# Pairing a minibinder with the end of a phosphatase

An exposed strand offers a binder backbone hydrogen bonds, but water can make those bonds too. The chemical problem is to pair with the strand while fitting side chains to the mixed polar and nonpolar surface around it. Here the strand ends a protein-tyrosine phosphatase family protein from an unclassified Shimia, and the binder has 88 residues. All structures and outcomes come from a structure prediction model, and real binding may differ.

Target sequence: MTQEFKIYPCAVSDGQLALSPAPGAARPLAEALEAISNWGAQHVVSLTEESEMMALGMQSLGDGLTRLGIHWIHVPIADFDIPNAAQTERWAVIEAQLLQALKAGERVLVHCRGGCGRSGMMVLKLMMAVGEAPEGALARLRAIRRCAVETDAQMSWATGGLIQTV

Starting binder: MTEEERKEVVELLIKIRDFLKENKDLLEDEKLYELFEEKFGVEVLSGGFDPEERVLFISFRDEKGNLYFLTFNADTDEVKALVLPKRN

Co-folded model of the target and the binder:
């Protein structure tokens, strides 16, 4: 079942970077939008696929955020997966914009369905992009959201590292 | 990373797994990290053992500058590592 909607923020650069489960899935979308606005988000990145958003009743999330003056960015990624080549290329541009926003003291929310795998992957990628040491970034992220980064592929994509099991 | 470098990583991880399997009595003992450094010629940066999950975590740097984030599961003997090449 869908987890309670909660925003999990951490200080990154001069701003705030947060992850959450899908807005509106566990509570009415209007209440989730209010929580996002009250937290002071300037940018919201949705990683859920369009079919997921329809199934969760979130089709109007983007319009709702826009009415609140919040910049909405939609980068659909399959659950438990990583960005494909086109999405990775697009993310490089989005990443640069979000780094500037964080440096300016702004607040960025990244959500997927559960606020764990896809969101954790993209948040870790951003933390490393601002220059955080890898060992500290992951530990800090998981102290705030224990389930952050669910698969080895997600870890490798976010860090650029090789995962090896023996 | 080259094929030869990947092979070297696998060989090291197998040796680490065998060492940790044989030293499970030290997983909560800080002496483990000094022995680990001596055995493998590496610099341990951090470590800890989660007694509820029974997982040991060690981060270390090898002599080539590669950074390892390694876990050892004391129940399955599985070693998993994230290996980051030397940063510029």
């Amino acid at each position: 079942m869908t987890q309670e909607f909660k925003i999990y923020p951490c200080a990154v650069s001069d701003g705030q970077l947060a992850l959450s489960p899908a807005p509106g899935a566990a509570r009415p979308l209007a209440e989730a939008l209010e929580a996002i606005s009250n937290w002071g988000a300037q940018h919201v990145v949705s990683l859920t696929e369009e079919s997921e958003m329809m199934a969760l009743g979130m089709q109007s999330l983007g319009d709702g955020l826009t009415r609140l003056g919040i910049h909405w960015i939609h980068v659909p990624i399959a659950d438990f997966d990583i960005p494909n080549a086109a999405q990775t290329e697009r993310w490089a541009v989005i990443e640069a914009q979000l780094l500037q926003a964080l440096k300016a003291g702004e607040r960025v929310l990244v959500h997927c369905r559960g606020g764990c795998g896809r969101s954790g992957m993209m948040v870790l990628k951003l933390m490393m992009a601002v220059g955080e040491a890898p060992e500290g970034a992951l530990a800090r992220l998981r102290a705030i959201r224990r389930c952050a980064v669910e698969t080895d592929a997600q870890m490798s994509w976010a860090t650029g590292g090789l995962i090896q099991t023996v | 990373m080259t094929e030869e470098e990947r092979k070297e990583v696998v060989e090291l991880l197998i040796k680490i797994r065998d060492f940790l399997k044989e030293n499970k009595d030290l997983l909560e003992d800080e002496k483990l990290y000094e022995l680990f450094e001596e055995k493998f010629g590496v610099e341990v940066l951090s470590g800890g053992f989660d007694p509820e999950e029974r997982v040991l975590f060690i981060s270390f740097r090898d002599e080539k500058g590669n950074l390892y984030f390694l876990t050892f599961n004391a129940d399955t003997d599985e070693v998993k590592a994230l290996v980051l090449p030397k940063r510029n």

Initially, V79, A81 and V83 in the binder's fourth strand form backbone hydrogen bonds with target V166, Q164 and L162, respectively. The binder's first helix rests against target Q164 and V166, while its sheet reaches the helices bearing target P134, E135, D152, M155 and T159.

Substitutions always refer to the binder. Each mutant is built from the running best and compared with it.

## V9→I, N66→T, V83→I and L84→F

This mutant is predicted to bind more tightly. Binder L84 touches target P134 and T159; F84 keeps both and reaches G160 and G161, plausibly because glycines leave backbone exposed for a flat ring to cover. I83 retains the backbone bond to target L162, while positions 9 and 66 make no lasting contact before or after. Binder M1 also gains target L162, and binder E53 forms a salt bridge with target R146. No substitution can take sole credit, and all four enter the running best.

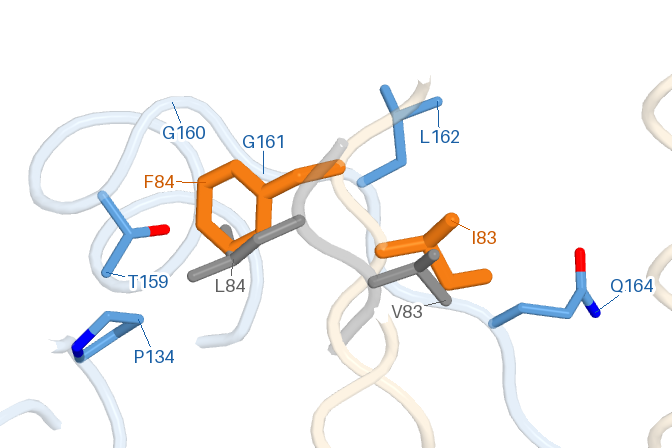
L84→F and V83→I near target P134, T159, G160, G161 and L162, with old side chains gray, new ones orange and target residues blue. Each close-up shows one of several predicted models, with close polar atoms joined by dashes; the description keeps to bonds found in a majority of the models.

## V10→I

Predicted binding is essentially unchanged. Both side chains lie against target Q164 from the first helix, so the extra carbon appears to add little. V10 stays.

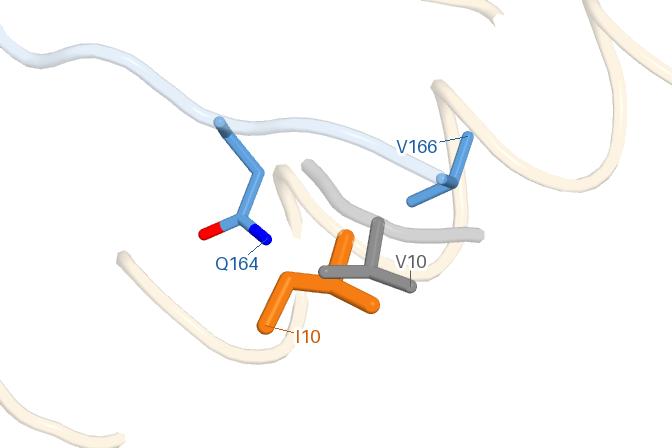
V10→I beside target Q164 and V166.

## F69→K and E78→D

Together these are predicted to impair binding severely. Binder F69, in the third strand, covers target P134 and E135, and E78 touches target T165. The model cannot place the mutant reliably, so its contacts are unknown. Putting a charge against proline could be costly despite the nearby glutamate, but the shorter D78 may also contribute. Neither is kept.

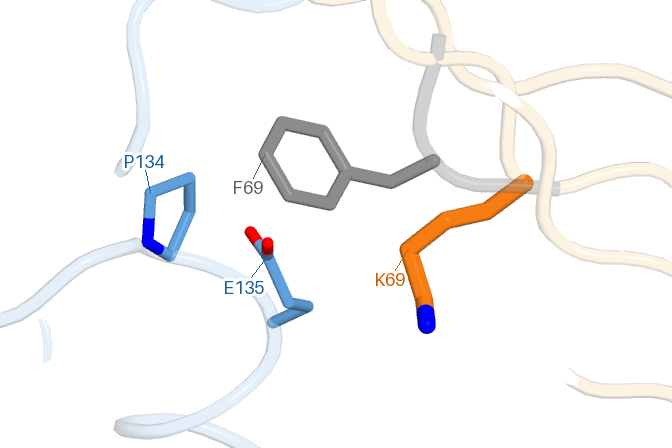
F69→K near target P134 and E135.

## V79→T

Predicted affinity barely moves. Threonine resembles valine in shape and preserves both the packing and the backbone bond with target V166. A hydroxyl seems tolerable here, but the running best keeps V79.

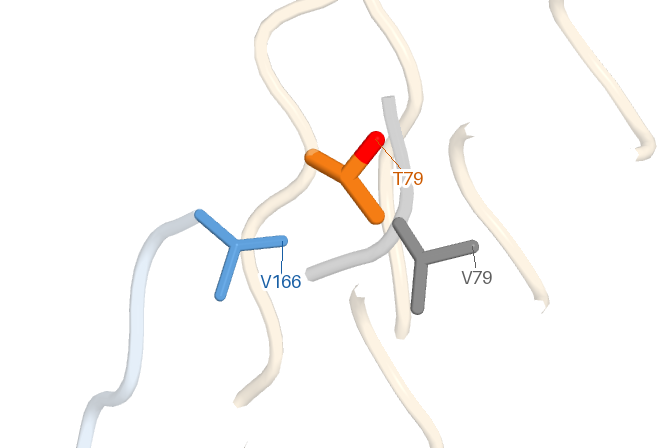
V79→T beside target V166.

## M1→Q, E53→R, D77→W and L82→H

The result is a much poorer predicted binder, with no dependable placement. In the running best, M1 touches target L162, E53 pairs with R146, D77 grazes V166, and L82 nestles among M155, T159, G161 and I163. Charge reversal at 53 or a polar ring at 82 could each do harm, but their effects cannot be separated. The set is dropped.

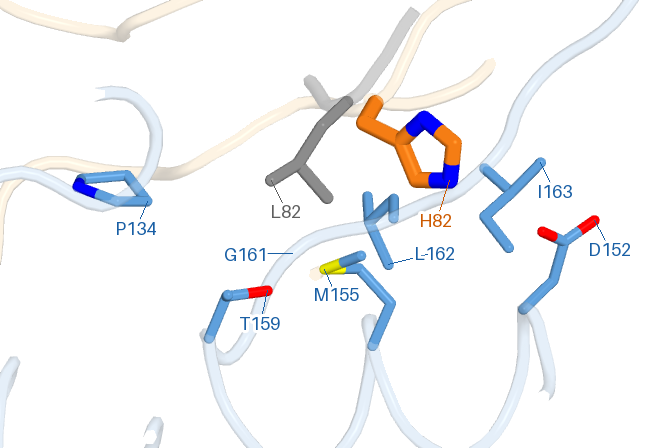
L82→H among target M155, T159, G161 and I163.

## E78→F

This substitution leaves predicted binding about level. Binder E78 lies against target T165, whereas F78 only brushes V166. Neither the charge nor the T165 contact appears essential, and the ring finds little to cover. E78 remains.

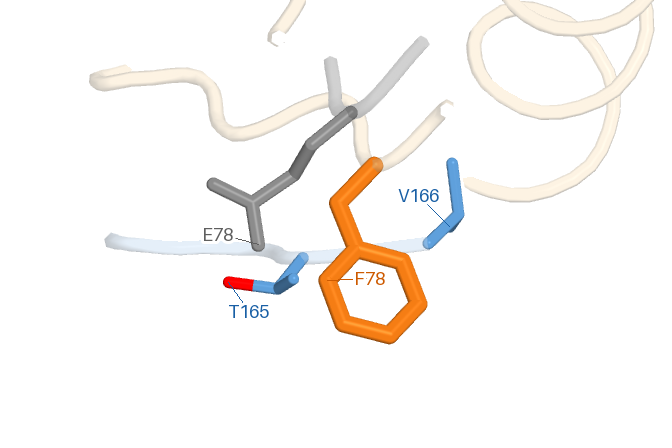
E78→F near target T165 and V166.

## L82→I

Predicted binding is weaker. Binder I82 keeps target M155 and G161 but loses T159 and I163. Isoleucine branches closer to the backbone than leucine and probably fills this space less well.

Elsewhere, binder L45, L67 and F69 gain contacts with target E135, P134 and L138, respectively, while the hydrogen bond from binder S46 to E135 and the salt bridge from binder E53 to R146 disappear. L82 is retained.

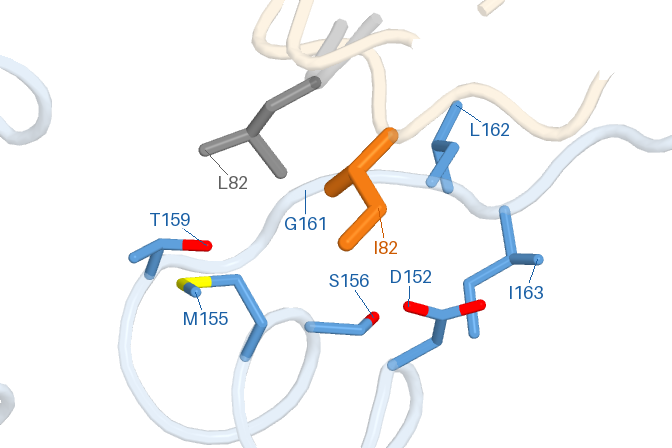
L82→I among target M155, T159, G161 and I163.

## I14→A, E53→L, K80→R and A81→K

Predicted affinity is far lower, and the mutant's position is uncertain. The substitutions shrink I14, which touches target V166, and remove the charge that pairs E53 with target R146. They also alter K80, which forms a salt bridge with target D152 and lies on I163, and enlarge A81, whose backbone bonds to target Q164. Lost packing, lost charge pairing or crowding could be responsible. None carries forward.

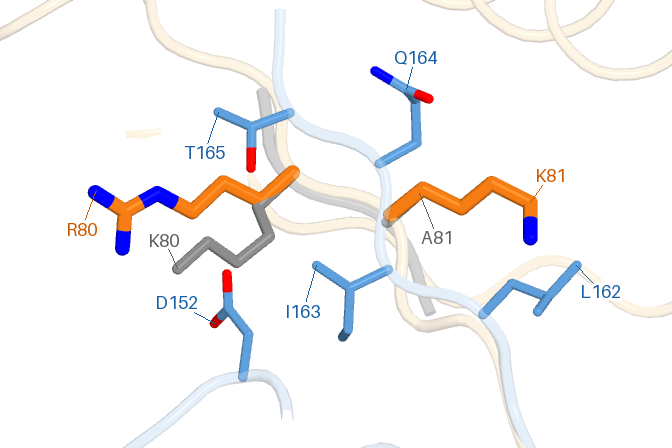
K80→R and A81→K near target D152, I163 and Q164, with the mutant overlaid on the earlier design's pose.

## F69→I

This change is predicted to improve binding. Binder I69 contacts target P134 and E135 just as the ring does, and hydrogen bonds from binder S46 and S59 to E135 are lost. The contacts alone do not explain the gain. A smaller nonpolar side chain that suits a strand may simply fit better. I69 joins the running best.

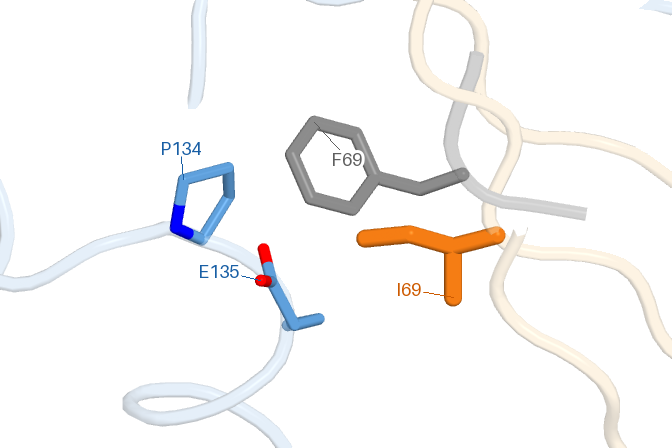
F69→I against target P134 and E135.

## L45→I and P85→L

The pair makes a better predicted binder. Position 45, in the first strand, only skims target E135 with either side chain. Position 85, just past the fourth strand, contacts target L162 before and after. Leucine might offer a better nonpolar fit or free the backbone from proline's constraint, but neither substitution is tested alone. Both are kept.

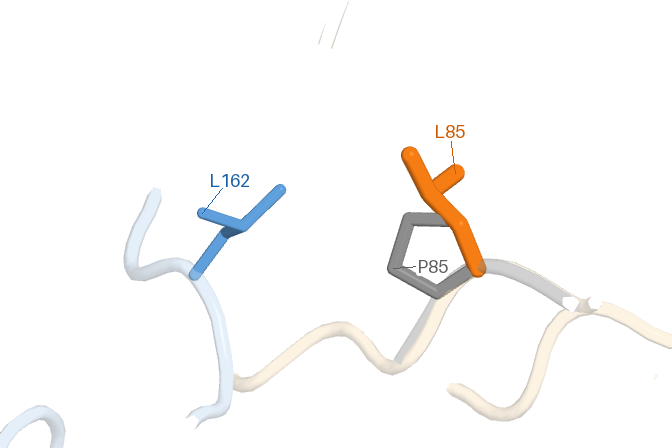
P85→L beside target L162.

## S46→R

There is no appreciable change in predicted affinity. Binder S46 by now has no lasting target contact, and R46 only grazes target E135, G136 and A139. Placing a positive charge near glutamate yields no salt bridge here. S46 stays.

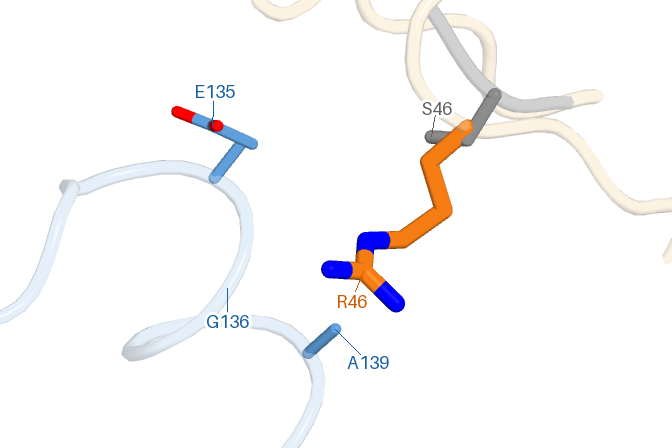
S46→R near target E135, G136 and A139.

## V10→K

The mutant is predicted to bind much more weakly. Binder V10 rests on target Q164, whereas K10 meets V166 in a different binding arrangement. Since isoleucine is tolerated, this position probably needs a compact nonpolar side chain to seat the helix. Lysine is rejected.

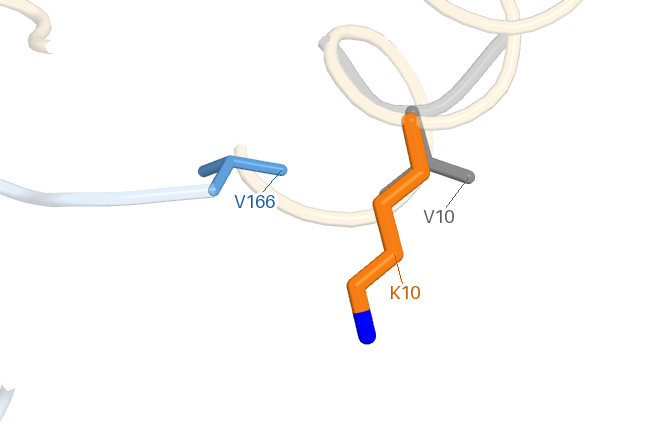
V10→K near target V166, with the old binder overlaid on the new pose.

## I14→L

Predicted binding holds steady. Both isomers contact target V166 from the first helix, suggesting that branching matters less here than at position 82. The running best keeps I14.

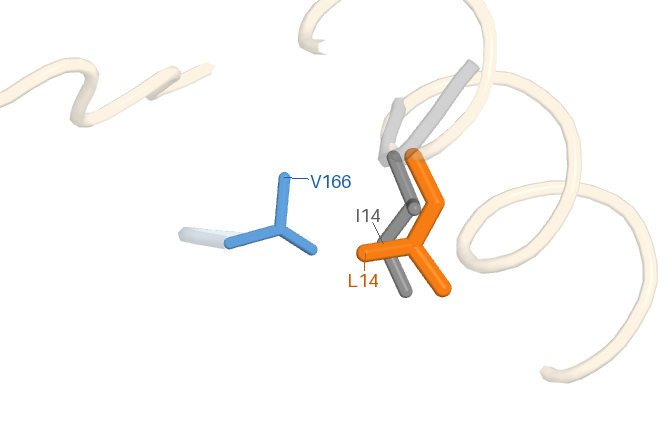
I14→L against target V166.

## L13→I and L67→R

Predicted binding is far weaker, and the model finds no convincing arrangement. Binder L13 spans target Q164 and V166, while L67, in the third strand, covers target P134 and E135. Altered branching could disturb the helix, or arginine could bring charge into a packed region. Blame remains unassigned, and both leucines stay.

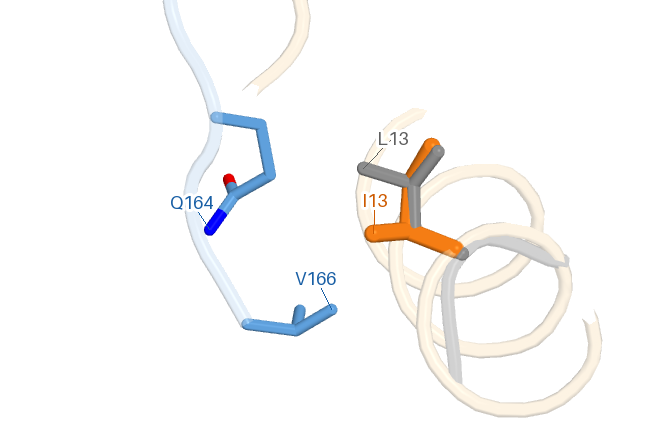
L13→I near target Q164 and V166, with the mutant overlaid on the earlier design's pose.

## S59→T, L67→I, D77→E and L82→M

This combination is predicted to impair binding greatly. Binder I67 loses leucine's contacts with target P134 and E135, and T59 only brushes E135 where serine sits against it. Position 77 still grazes target V166, and M82 keeps leucine's partners, target M155, T159, G161 and I163. Loosening around P134 and E135 is a plausible cause, though retained contacts do not prove methionine harmless. The set is discarded.

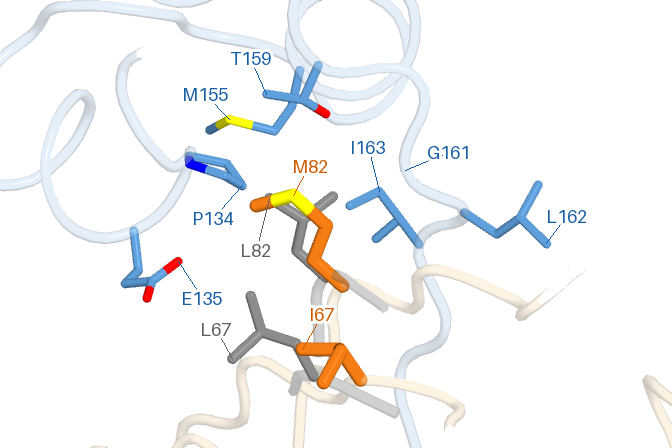
L82→M and L67→I near target P134, E135, M155, T159, G161 and I163.

## The resulting design

The best design overall combines V9→I, L45→I, N66→T, F69→I, V83→I, L84→F and P85→L. Its predicted binding is much stronger than that of the starting binder, and its interface is modelled with confidence. Binder I9 now touches target Q164, and the salt bridge to target R146 comes from binder D50.

Final binder: MTEEERKEIVELLIKIRDFLKENKDLLEDEKLYELFEEKFGVEVISGGFDPEERVLFISFRDEKGTLYILTFNADTDEVKALIFLKRN

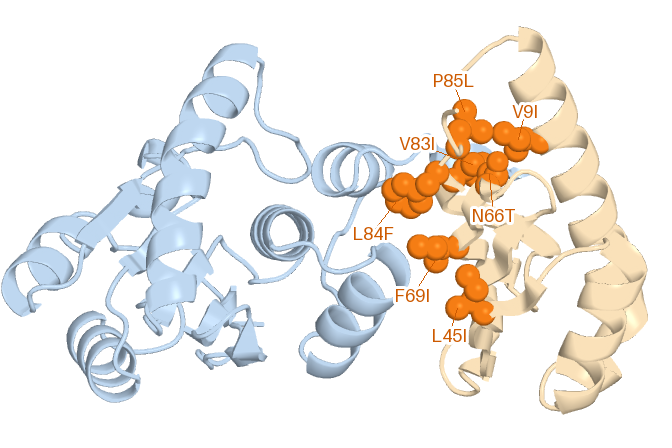
The final complex, with the target pale blue, the binder pale orange and side chains that differ from the start as orange spheres.

## What this target wants

The predictions favor a strand whose backbone pairs with target L162, Q164 and V166 through binder positions 83, 81 and 79, surrounded by well-fitted nonpolar side chains. Leucine at 82 suits the space among target M155, T159, G161 and I163, and isoleucine at 69 suits P134 and E135. The best design also has L67, F84 and L85 around this site, and K80 pairing with target D152, although their individual contributions are not isolated.

On the helix, the predictions favor keeping nonpolar residues against target Q164 and V166: valine or isoleucine at 10, isoleucine or leucine at 14, and, less certainly, leucine at 13. Positions 46, 78 and 79 accept the single changes tried without benefit.

The clearest things to avoid are lysine at 10 and isoleucine at 82. Positive charges at 67 or 69 and histidine at 82 also look risky, though each appears only alongside other substitutions.